Target, a ubiquitin-like protein from an unclassified *Luteibacter*: MQIFINMLSGKQLALEVEPDTTVDEVKSKIADKEGLPTDRQRLLLPGGKGVLEDGKTLSSYGIGLDAKINLDVKRSRES
Starting binder, a nanobody of 120 residues: EVQLVESGGGLVQPGGSLRLSCTTSTSISSILNMGWYRQAPGKQRELVASINRLGYINYADSMKGRFTISRDNARNTVFLEMNNLTTEDTAVYYCNALARLRGERAKNYWGQGTQVTVSS

Folding the sequences together gives this model.
């Protein structure tokens, strides 16, 4: 299934994933495509309701087909 | 197995409104996300709107402001209110549920679809 990562640059990245894909696996896919180290990535659901935790599956957050996930840099969104 | 039953489709004039309903056969506690997708002839299936168990809502950009998704947890039902419809909204609308049944991996389940036709 496909999900979309909204980056701070305004770019939207499409990733192929499964419901049981983990958050840290998503971060690895982003690193492979964009060069941003996984330890600098913070993934958020729209509306700022919480940070997605490594080791948790996408399905544990109810993330489904064509979901949008925001990518933020850990240091409080510094540019 | 999760079964999803869509209703509320039909023929409507441009500028009209419809309300779609989707009821699931399983307990709401097993449902992680529910959403509406549509497929017009010759096109790929696309997200319309979804709502997860925590209440986060995701709309396709082109549907924002015209379509509203809501959920009735007591009735295991998700709704899609569609307003100001145009011929471009003509499609089969499918309900999808992301569910984790006891002892299984989370899976996506699909309804049979309900036809929405916007025609003058």
């Amino acid at each position: 299934m496909q999900i979309f990562i909204n980056m701070l640059s305004g770019k939207q990245l499409a990733l192929e994933v499964e419901p049981d894909t983990t958050v840290d696996e998503v971060k690895s896919k982003i690193a492979d495509k964009e060069g941003l180290p996984t330890d600098r990535q913070r993934l958020l659901l729209p509306g700022g309701k919480g940070v997605l935790e490594d080791g948790k599956t996408l399905s544990s957050y109810g993330i489904g087909l064509d979901a949008k996930i925001n990518l933020d840099v850990k240091r409080s969104r510094e540019s | 197995e999760v079964q999803l039953v869509e209703s509320g489709g039909g023929l409507v004039q441009p500028g009209g409104s419809l309300r779609l309903s989707c009821t699931t056969s399983t307990s709401i506690s097993s449902i992680l996300n529910m959403g509406w997708y549509r497929q017009a002839p010759g096109k790929q299936r696309e997200l319309v709107a979804s709502i997860n168990r925590l209440g986060y809502i995701n709309y396709a950009d082109s549907m924002k402001g015209r379509f509203t998704i809501s959920r009735d947890n007591a009735r295991n039902t998700v709704f899609l209110e569609m307003n100001n419809l145009t011929t471009e909204d003509t499609a089969v609308y499918y309900c999808n549920a992301l569910a984790r049944l006891r002892g299984e991996r989370a899976k996506n389940y699909w309804g049979q679809g309900t036809q929405v036709t916007v025609s003058s």

The site is a patch of the target formed mostly by loops: Pro19 and Asp20, then Leu45, Pro46 and Lys49, then Gly62 through Ala67. The short helix Ser59 to Tyr61 and the strand residues Met1 and Lys68 complete it. It mixes greasy side chains, exposed backbone at the glycines, and a few charges. Residues are numbered sequentially along each chain, not by an antibody scheme. Structures and effects alike are computed, the effects from interface scores; nothing here is measured by experiment. The starting design has no trustworthy modelled pose, so its contacts are unknown. It serves as the first running best, and every variant is built on the running best of its moment.

Q: Two neighbours in CDR1 of the binder change together, Leu32Phe and Asn33Lys. One adds an aromatic ring, the other a positive charge. What happens to binding?

A: The pair is predicted to impair binding, so the starting design stays the running best. Neither the old nor the new side chains have a reliable modelled position, so the contacts cannot explain the result.

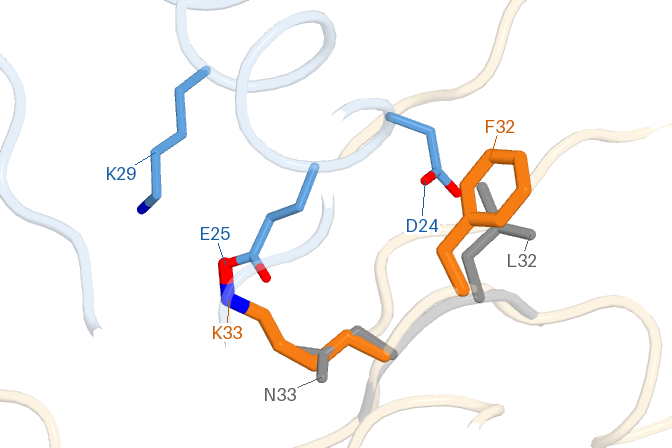
Close-up of Leu32Phe and Asn33Lys, the old binder laid onto the new pose, with old side chains gray, new ones orange and the target's Asp24, Glu25 and Lys29 blue. In every panel, a dashed line is a polar contact in that particular model; only those that persist from model to model count as bonds in the text.

Q: In CDR2, two tyrosines are replaced: Tyr56Ile and Tyr59Gly. Does the loop gain or lose by it?

A: The predicted effect is strongly positive, and both changes are carried forward. In the new model Ile56 lies against the target's Leu45 and Lys49, while Gly59 makes only slight contact with Lys68. A hydrophobic side chain plausibly suits Leu45. Still, the start offers no dependable contacts for comparison, and the two changes are not tested apart.

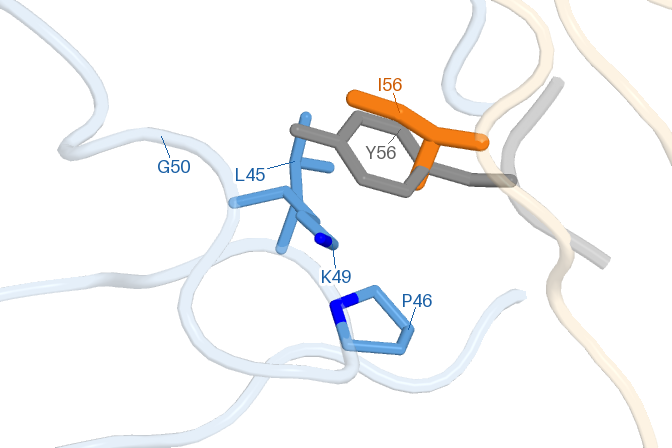
Close-up of Tyr56Ile, with the target's Leu45, Pro46, Lys49 and Gly50.

Q: Next come Arg53Phe in CDR2 and Asn108Gln in CDR3. Arg53 has no steady contact with the target; Asn108 lightly touches Met1, Pro19 and Leu65. What does the variant achieve?

A: It is predicted to be harmless, no more, and the running best is unchanged. Phe53 does settle on the target's Ser60, Tyr61 and Gly62, and the binder's Asn52 now reaches Gly62. Meanwhile Asn33 and Leu98 let go of that same glycine. Gains and losses may simply offset each other. Gln108 touches as lightly as Asn108 did, with Gly64 in place of Pro19.

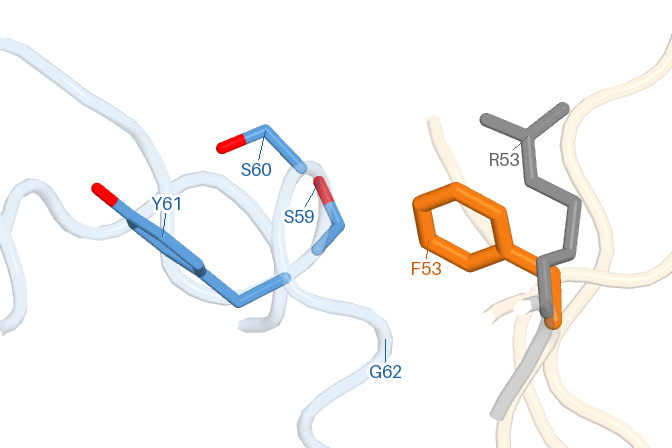
Close-up of Arg53Phe, with the target's Ser59, Ser60, Tyr61 and Gly62.

Q: Asn108Gln returns, this time with Met34Ile in CDR1. Does the new partner matter?

A: Predicted affinity is about level with the running best, which stays in place. Residue 34 has no steady contact with the target as either methionine or isoleucine. Gln108 again grazes Met1, Gly64 and Leu65. Elsewhere Asn52 gains contact with Gly62 as Leu98 loses it, which may be an even trade.

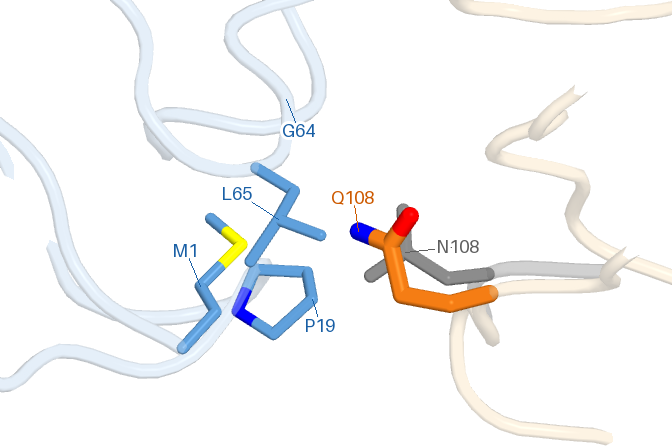
Close-up of Asn108Gln, with the target's Met1, Pro19, Gly64 and Leu65.

Q: Four changes now come together: Asn33Phe and Met34Ile in CDR1, Arg53Phe and Gly59Tyr in CDR2. The last restores the tyrosine of the starting design. Where does this lead?

A: The modelled interface improves, and all four changes enter the running best. Phe33 covers the target's Gly62 and Gly64, where Asn33 touched Gly62 alone, and Phe53 rests on Ser60 and Gly62. Asn52 now hydrogen-bonds to the backbone of Gly62, and Leu54 reaches Tyr61. In return, Asn58 gives up its contacts with Ala67 and Lys68, and Leu98 leaves Gly62. Two large aromatic rings probably bury more of this glycine-rich surface, though no variant isolates either one.

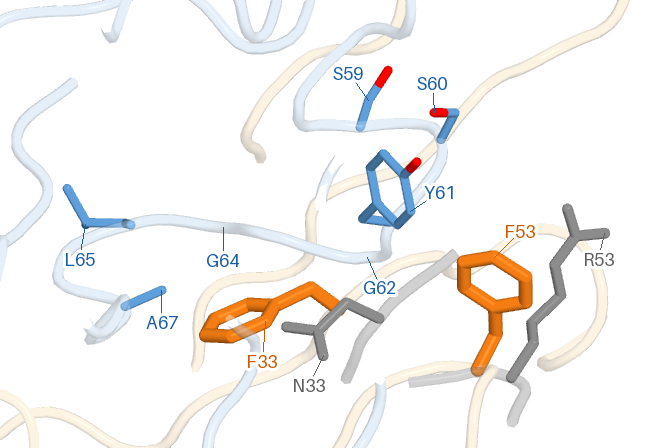
Close-up of Asn33Phe and Arg53Phe, with the target's Ser59, Ser60, Tyr61, Gly62, Gly64, Leu65 and Ala67.

Q: Ile56Tyr puts the original tyrosine back in CDR2, and Arg105Pro removes a positive charge from CDR3. Is either residue missed?

A: Apparently not: the variant is predicted to be harmless, and the running best stands. Tyr56 covers the target's Leu45 and Lys49 just as Ile56 does, which suggests that its ring can supply a similar nonpolar surface. Position 105 only grazes Asp20 before and after. The binder's Leu54 loses Tyr61, without visible cost.

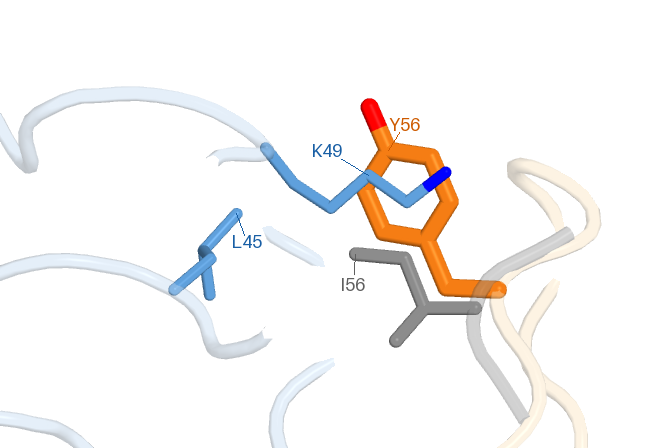
Close-up of Ile56Tyr, with the target's Leu45 and Lys49.

Q: Four modest swaps follow: Leu54Met in CDR2, and Leu98Val, Arg105Lys and Asn108Val in CDR3. How much do they shift?

A: Binding is predicted to hold steady, and none is carried forward. Met54 keeps Tyr61, and Lys105 still brushes Asp20. Val98 holds Pro19 but loses Ser59, as might be expected of a smaller side chain. Val108 makes firmer contact with Met1 and Pro19, and Asn96 gains Leu65. Against this, Leu47 loses Asp66, Ile56 loses Leu45, and Asn52 loses its hydrogen bond to the backbone of Tyr61.

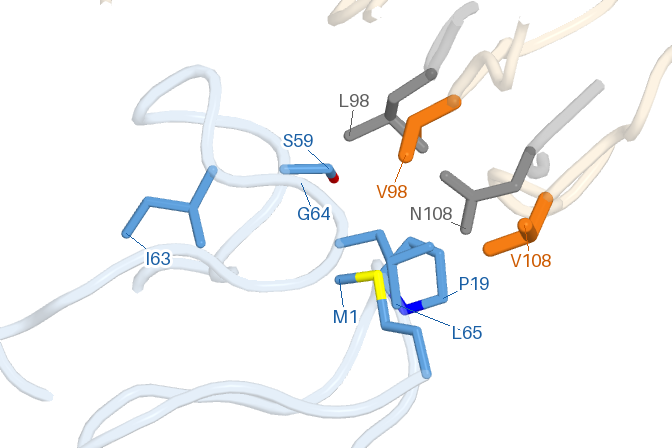
Close-up of Leu98Val and Asn108Val, with the target's Met1, Pro19, Ser59, Ile63, Gly64 and Leu65.

Q: Arg100, in CDR3, forms a salt bridge with the target's Asp20 and a hydrogen bond to Ser59. What if Arg100Tyr removes both, alongside Tyr59Asn in CDR2?

A: Predicted affinity is neither clearly higher nor lower, so the running best remains. Tyr100 finds no steady partner, and residue 59 has none in either form. Other CDR2 residues pick up contacts: Phe53 with Tyr61, Ile56 with Pro46, and Asn58 through a hydrogen bond to Lys68, although Leu54 loses Tyr61. These gains may compensate for the lost charge pair.

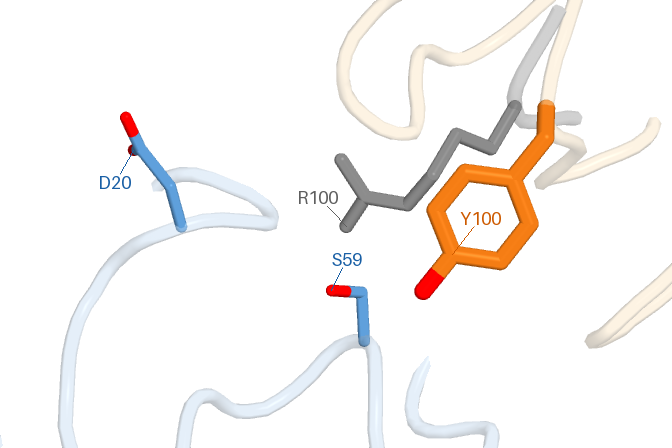
Close-up of Arg100Tyr, with the target's Asp20 and Ser59.

Q: The next variant carries Phe33Asn in CDR1 with Phe53His, Ile56Tyr and Ile57Lys in CDR2. Can more polar side chains do the work of the two phenylalanines?

A: The predicted effect is strongly negative, and the running best is kept. Asn33 and His53 merely skim the surface that the phenylalanines covered, around Ser60, Gly62 and Gly64. Asn52 also loses its hydrogen bond to the backbone of Gly62, and Leu47 its contact with Asp66. Tyr56 keeps Leu45 and Lys49 and even adds a hydrogen bond to the backbone of Lys49, while residue 57 has no steady contact either way. Lost hydrophobic cover is the likeliest reason, but the four changes are not separated.

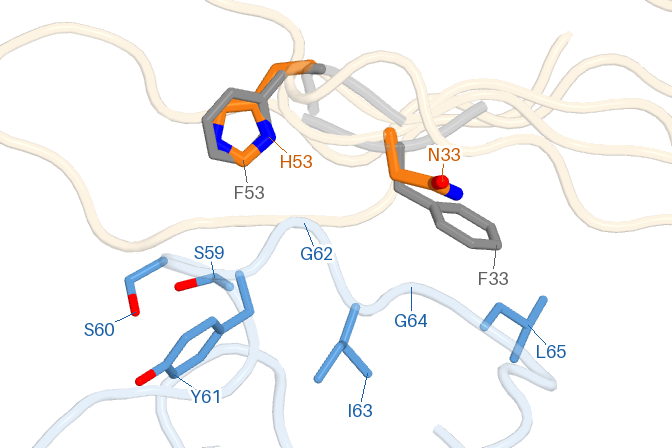
Close-up of Phe33Asn and Phe53His, with the target's Ser59, Ser60, Tyr61, Gly62, Ile63, Gly64 and Leu65.

Q: Leu32Ile in CDR1 keeps size and greasiness and alters only the shape. Tyr59Met, in CDR2, accompanies it. Is that a neutral exchange?

A: No, the modelled interface deteriorates, and the running best stands. The changed residues themselves don't show why: Ile32 keeps Ser59 and adds Gly62, and position 59 stays without steady contact. The losses lie nearby, where Leu54 leaves Tyr61, Ile56 leaves Leu45 and Leu98 leaves Ser59. What sets them off is unclear.

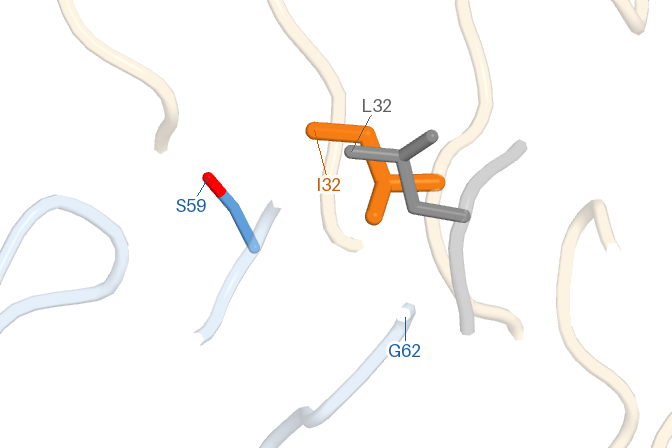
Close-up of Leu32Ile, with the target's Ser59 and Gly62.

Q: Now four contact residues change at once: Phe33Thr in CDR1, Asn52Met and Asn58Glu in CDR2, Ala106Met in CDR3. What becomes of the interface?

A: It is predicted to be severely harmed, to the point that no reliable pose remains, and the running best is retained. Phe33 had covered Gly62 and Gly64, and Asn52 had hydrogen-bonded to the backbone of Tyr61 and Gly62. Asn58 and Ala106 made only light contacts. Methionine's side chain cannot replace asparagine's hydrogen bonds, which may be part of the damage; the share of each change is unknown.

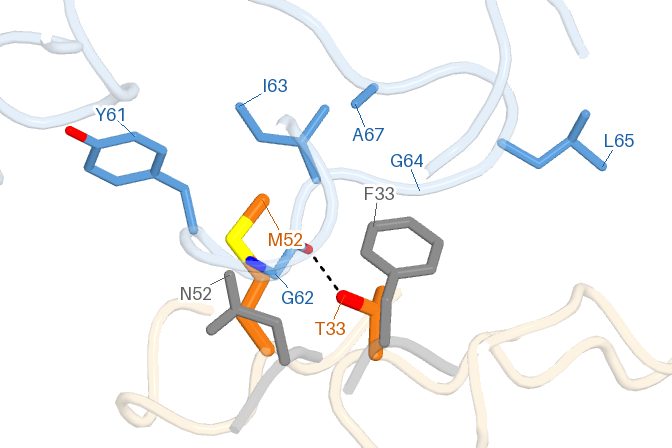
Close-up of Phe33Thr and Asn52Met, with the target's Tyr61, Gly62, Ile63, Gly64, Leu65 and Ala67.

Q: Phe33Thr appears again, now with Phe53Leu in CDR2 and, in CDR3, Ala106Leu and Asn108Trp. Does extra bulk in CDR3 make up for the missing rings?

A: Predicted affinity is far lower, and the running best holds. Once more the model gives no trustworthy pose, so the new contacts are unknown. Both rings that lay on Ser60, Gly62 and Gly64 are gone, and their smaller replacements probably cover less. The added bulk at 106 and 108 could also contribute.

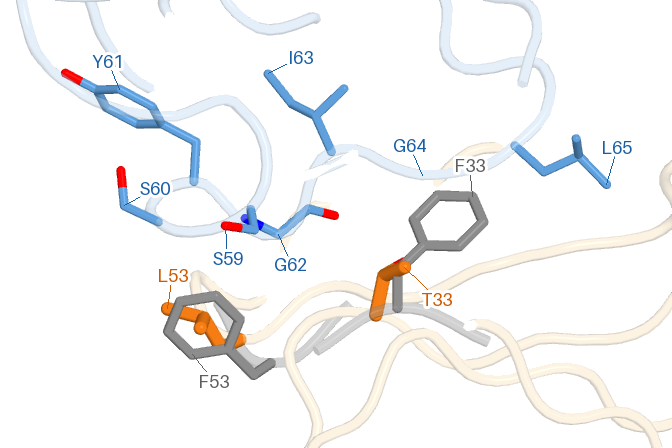
Close-up of Phe33Thr and Phe53Leu, with the target's Ser59, Ser60, Tyr61, Gly62, Ile63, Gly64 and Leu65.

Q: Arg100Gln again gives up the salt bridge with Asp20 and the hydrogen bond to Ser59. Asn108Gln joins it, also in CDR3. What is the balance this time?

A: The variant is predicted to improve binding, and both glutamines are carried forward. Gln100 has no steady contact, while Gln108 rests on Met1, where Asn108 only grazed the target. Phe53 gains Tyr61, Ile56 gains Pro46, and Asn58 gains a hydrogen bond to Lys68. The same three gains accompany Arg100Tyr, so they seem linked to the loss of Arg100. Why the total now rises, when there it did not, the contacts leave open.

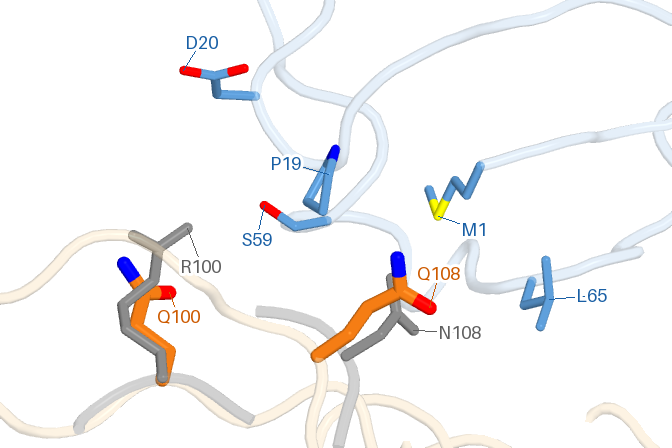
Close-up of Arg100Gln and Asn108Gln, with the target's Met1, Pro19, Asp20, Ser59 and Leu65.

Q: Three CDR2 changes, Phe53Val, Ile56Val and Asn58His, come with Leu98His in CDR3. Will the site accept them?

A: The change is predicted to be very harmful, and the running best stays. No dependable pose survives. The old residues had covered Ser60 to Gly62 (Phe53), Leu45, Pro46 and Lys49 (Ile56), Lys68 (Asn58), and Pro19 and Ser59 (Leu98). Valine is smaller than phenylalanine or isoleucine, and histidine more polar than leucine, so weaker hydrophobic cover is a reasonable inference.

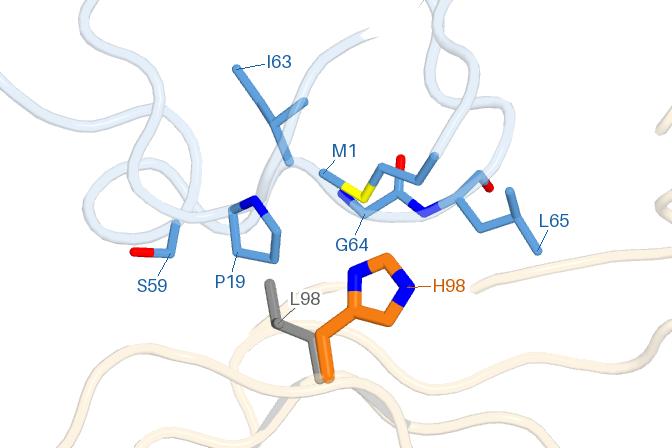
Close-up of Leu98His, the variant laid onto the earlier design's pose, with the target's Met1, Pro19, Ser59, Ile63, Gly64 and Leu65.

Q: Asn52Thr and Phe53Met alter two adjacent CDR2 residues. Are these substitutes close enough?

A: They are predicted to impair binding badly, and the running best is untouched. Thr52 barely meets Gly62 and loses both hydrogen bonds to the backbone of Tyr61 and Gly62. Met53 keeps Tyr61 but not Ser60 or Gly62. Around them, Phe33 loses Gly62, Ile56 loses Pro46, and Asn58 loses its hydrogen bond to Lys68. Threonine's shorter side chain probably cannot reach as asparagine's does, though the share of each change is unresolved.

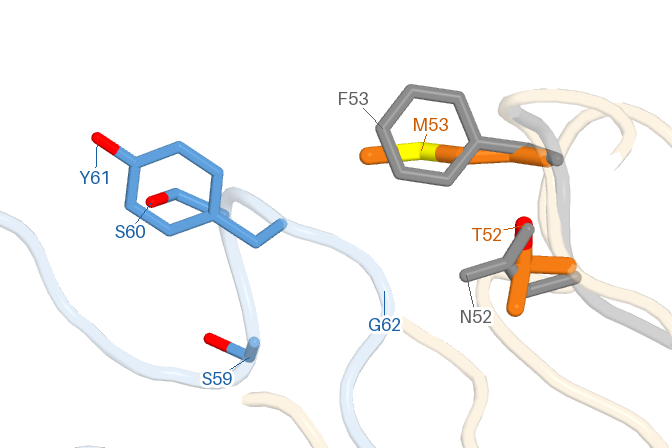
Close-up of Asn52Thr and Phe53Met, with the target's Ser59, Ser60, Tyr61 and Gly62.

Q: Phe33Leu keeps CDR1 greasy but drops the ring, and Leu54Trp enlarges a CDR2 residue that touches Tyr61. How does the interface respond?

A: The modelled interface deteriorates sharply, with no reliable pose left, and the running best is unchanged. Leucine is smaller than phenylalanine and may not cover Gly62 and Gly64 as fully; tryptophan may be too bulky at 54. The variant can't say which matters more.

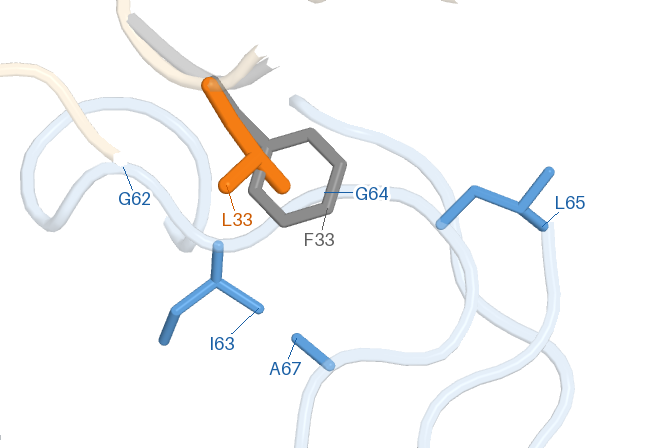
Close-up of Phe33Leu, the variant laid onto the earlier design's pose, with the target's Gly62, Ile63, Gly64, Leu65 and Ala67.

The overall best is therefore the design with Gln100 and Gln108, predicted to bind far better than the start. It differs from the start by Asn33Phe, Met34Ile, Arg53Phe, Tyr56Ile, Arg100Gln and Asn108Gln, and its modelled pose is confident: EVQLVESGGGLVQPGGSLRLSCTTSTSISSILFIGWYRQAPGKQRELVASINFLGIINYADSMKGRFTISRDNARNTVFLEMNNLTTEDTAVYYCNALAQLRGERAKQYWGQGTQVTVSS

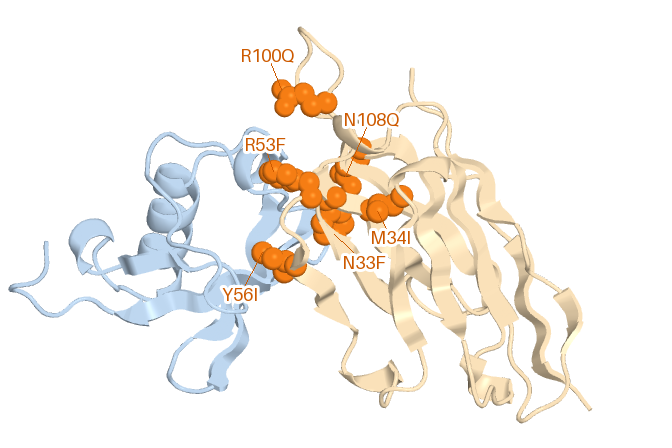
The whole final complex, target pale blue and binder pale orange, with the side chains that differ from the start as orange spheres.

What does this target want from a binder? The predictions favor aromatic cover over Ser60 to Gly64, supplied by Phe33 and Phe53. Every variant that replaces either one fares far worse, though always with other changes. Between them, Asn52 should stay, for its hydrogen bonds to the backbone of Tyr61 and Gly62. Position 56 needs a side chain with enough nonpolar surface for Leu45 and Lys49; isoleucine and tyrosine both serve. Leucine suits 54, against Tyr61, and methionine is tolerated. Leucine also suits 98, against Pro19 and Ser59, with valine tolerated, and it looks the safest choice at 32. Asn58 offers Lys68 a hydrogen bond.

The framework contributes too: Tyr37 and Trp110 meet Leu65, and Leu47 meets Asp66, though none of them is varied. CDR3 is more forgiving. Arg105 forms a salt bridge with Asp20 in the final model, yet lysine and proline are tolerated there in earlier variants. Position 100 does not need its arginine, and 108 accepts asparagine, glutamine or valine.

The predictions advise against small or polar replacements at 33 and 53, and against losing asparagine at 52. They also give reason for caution with tryptophan at 54 or 108 and with larger residues at 106, which appear only in variants that fail as a group.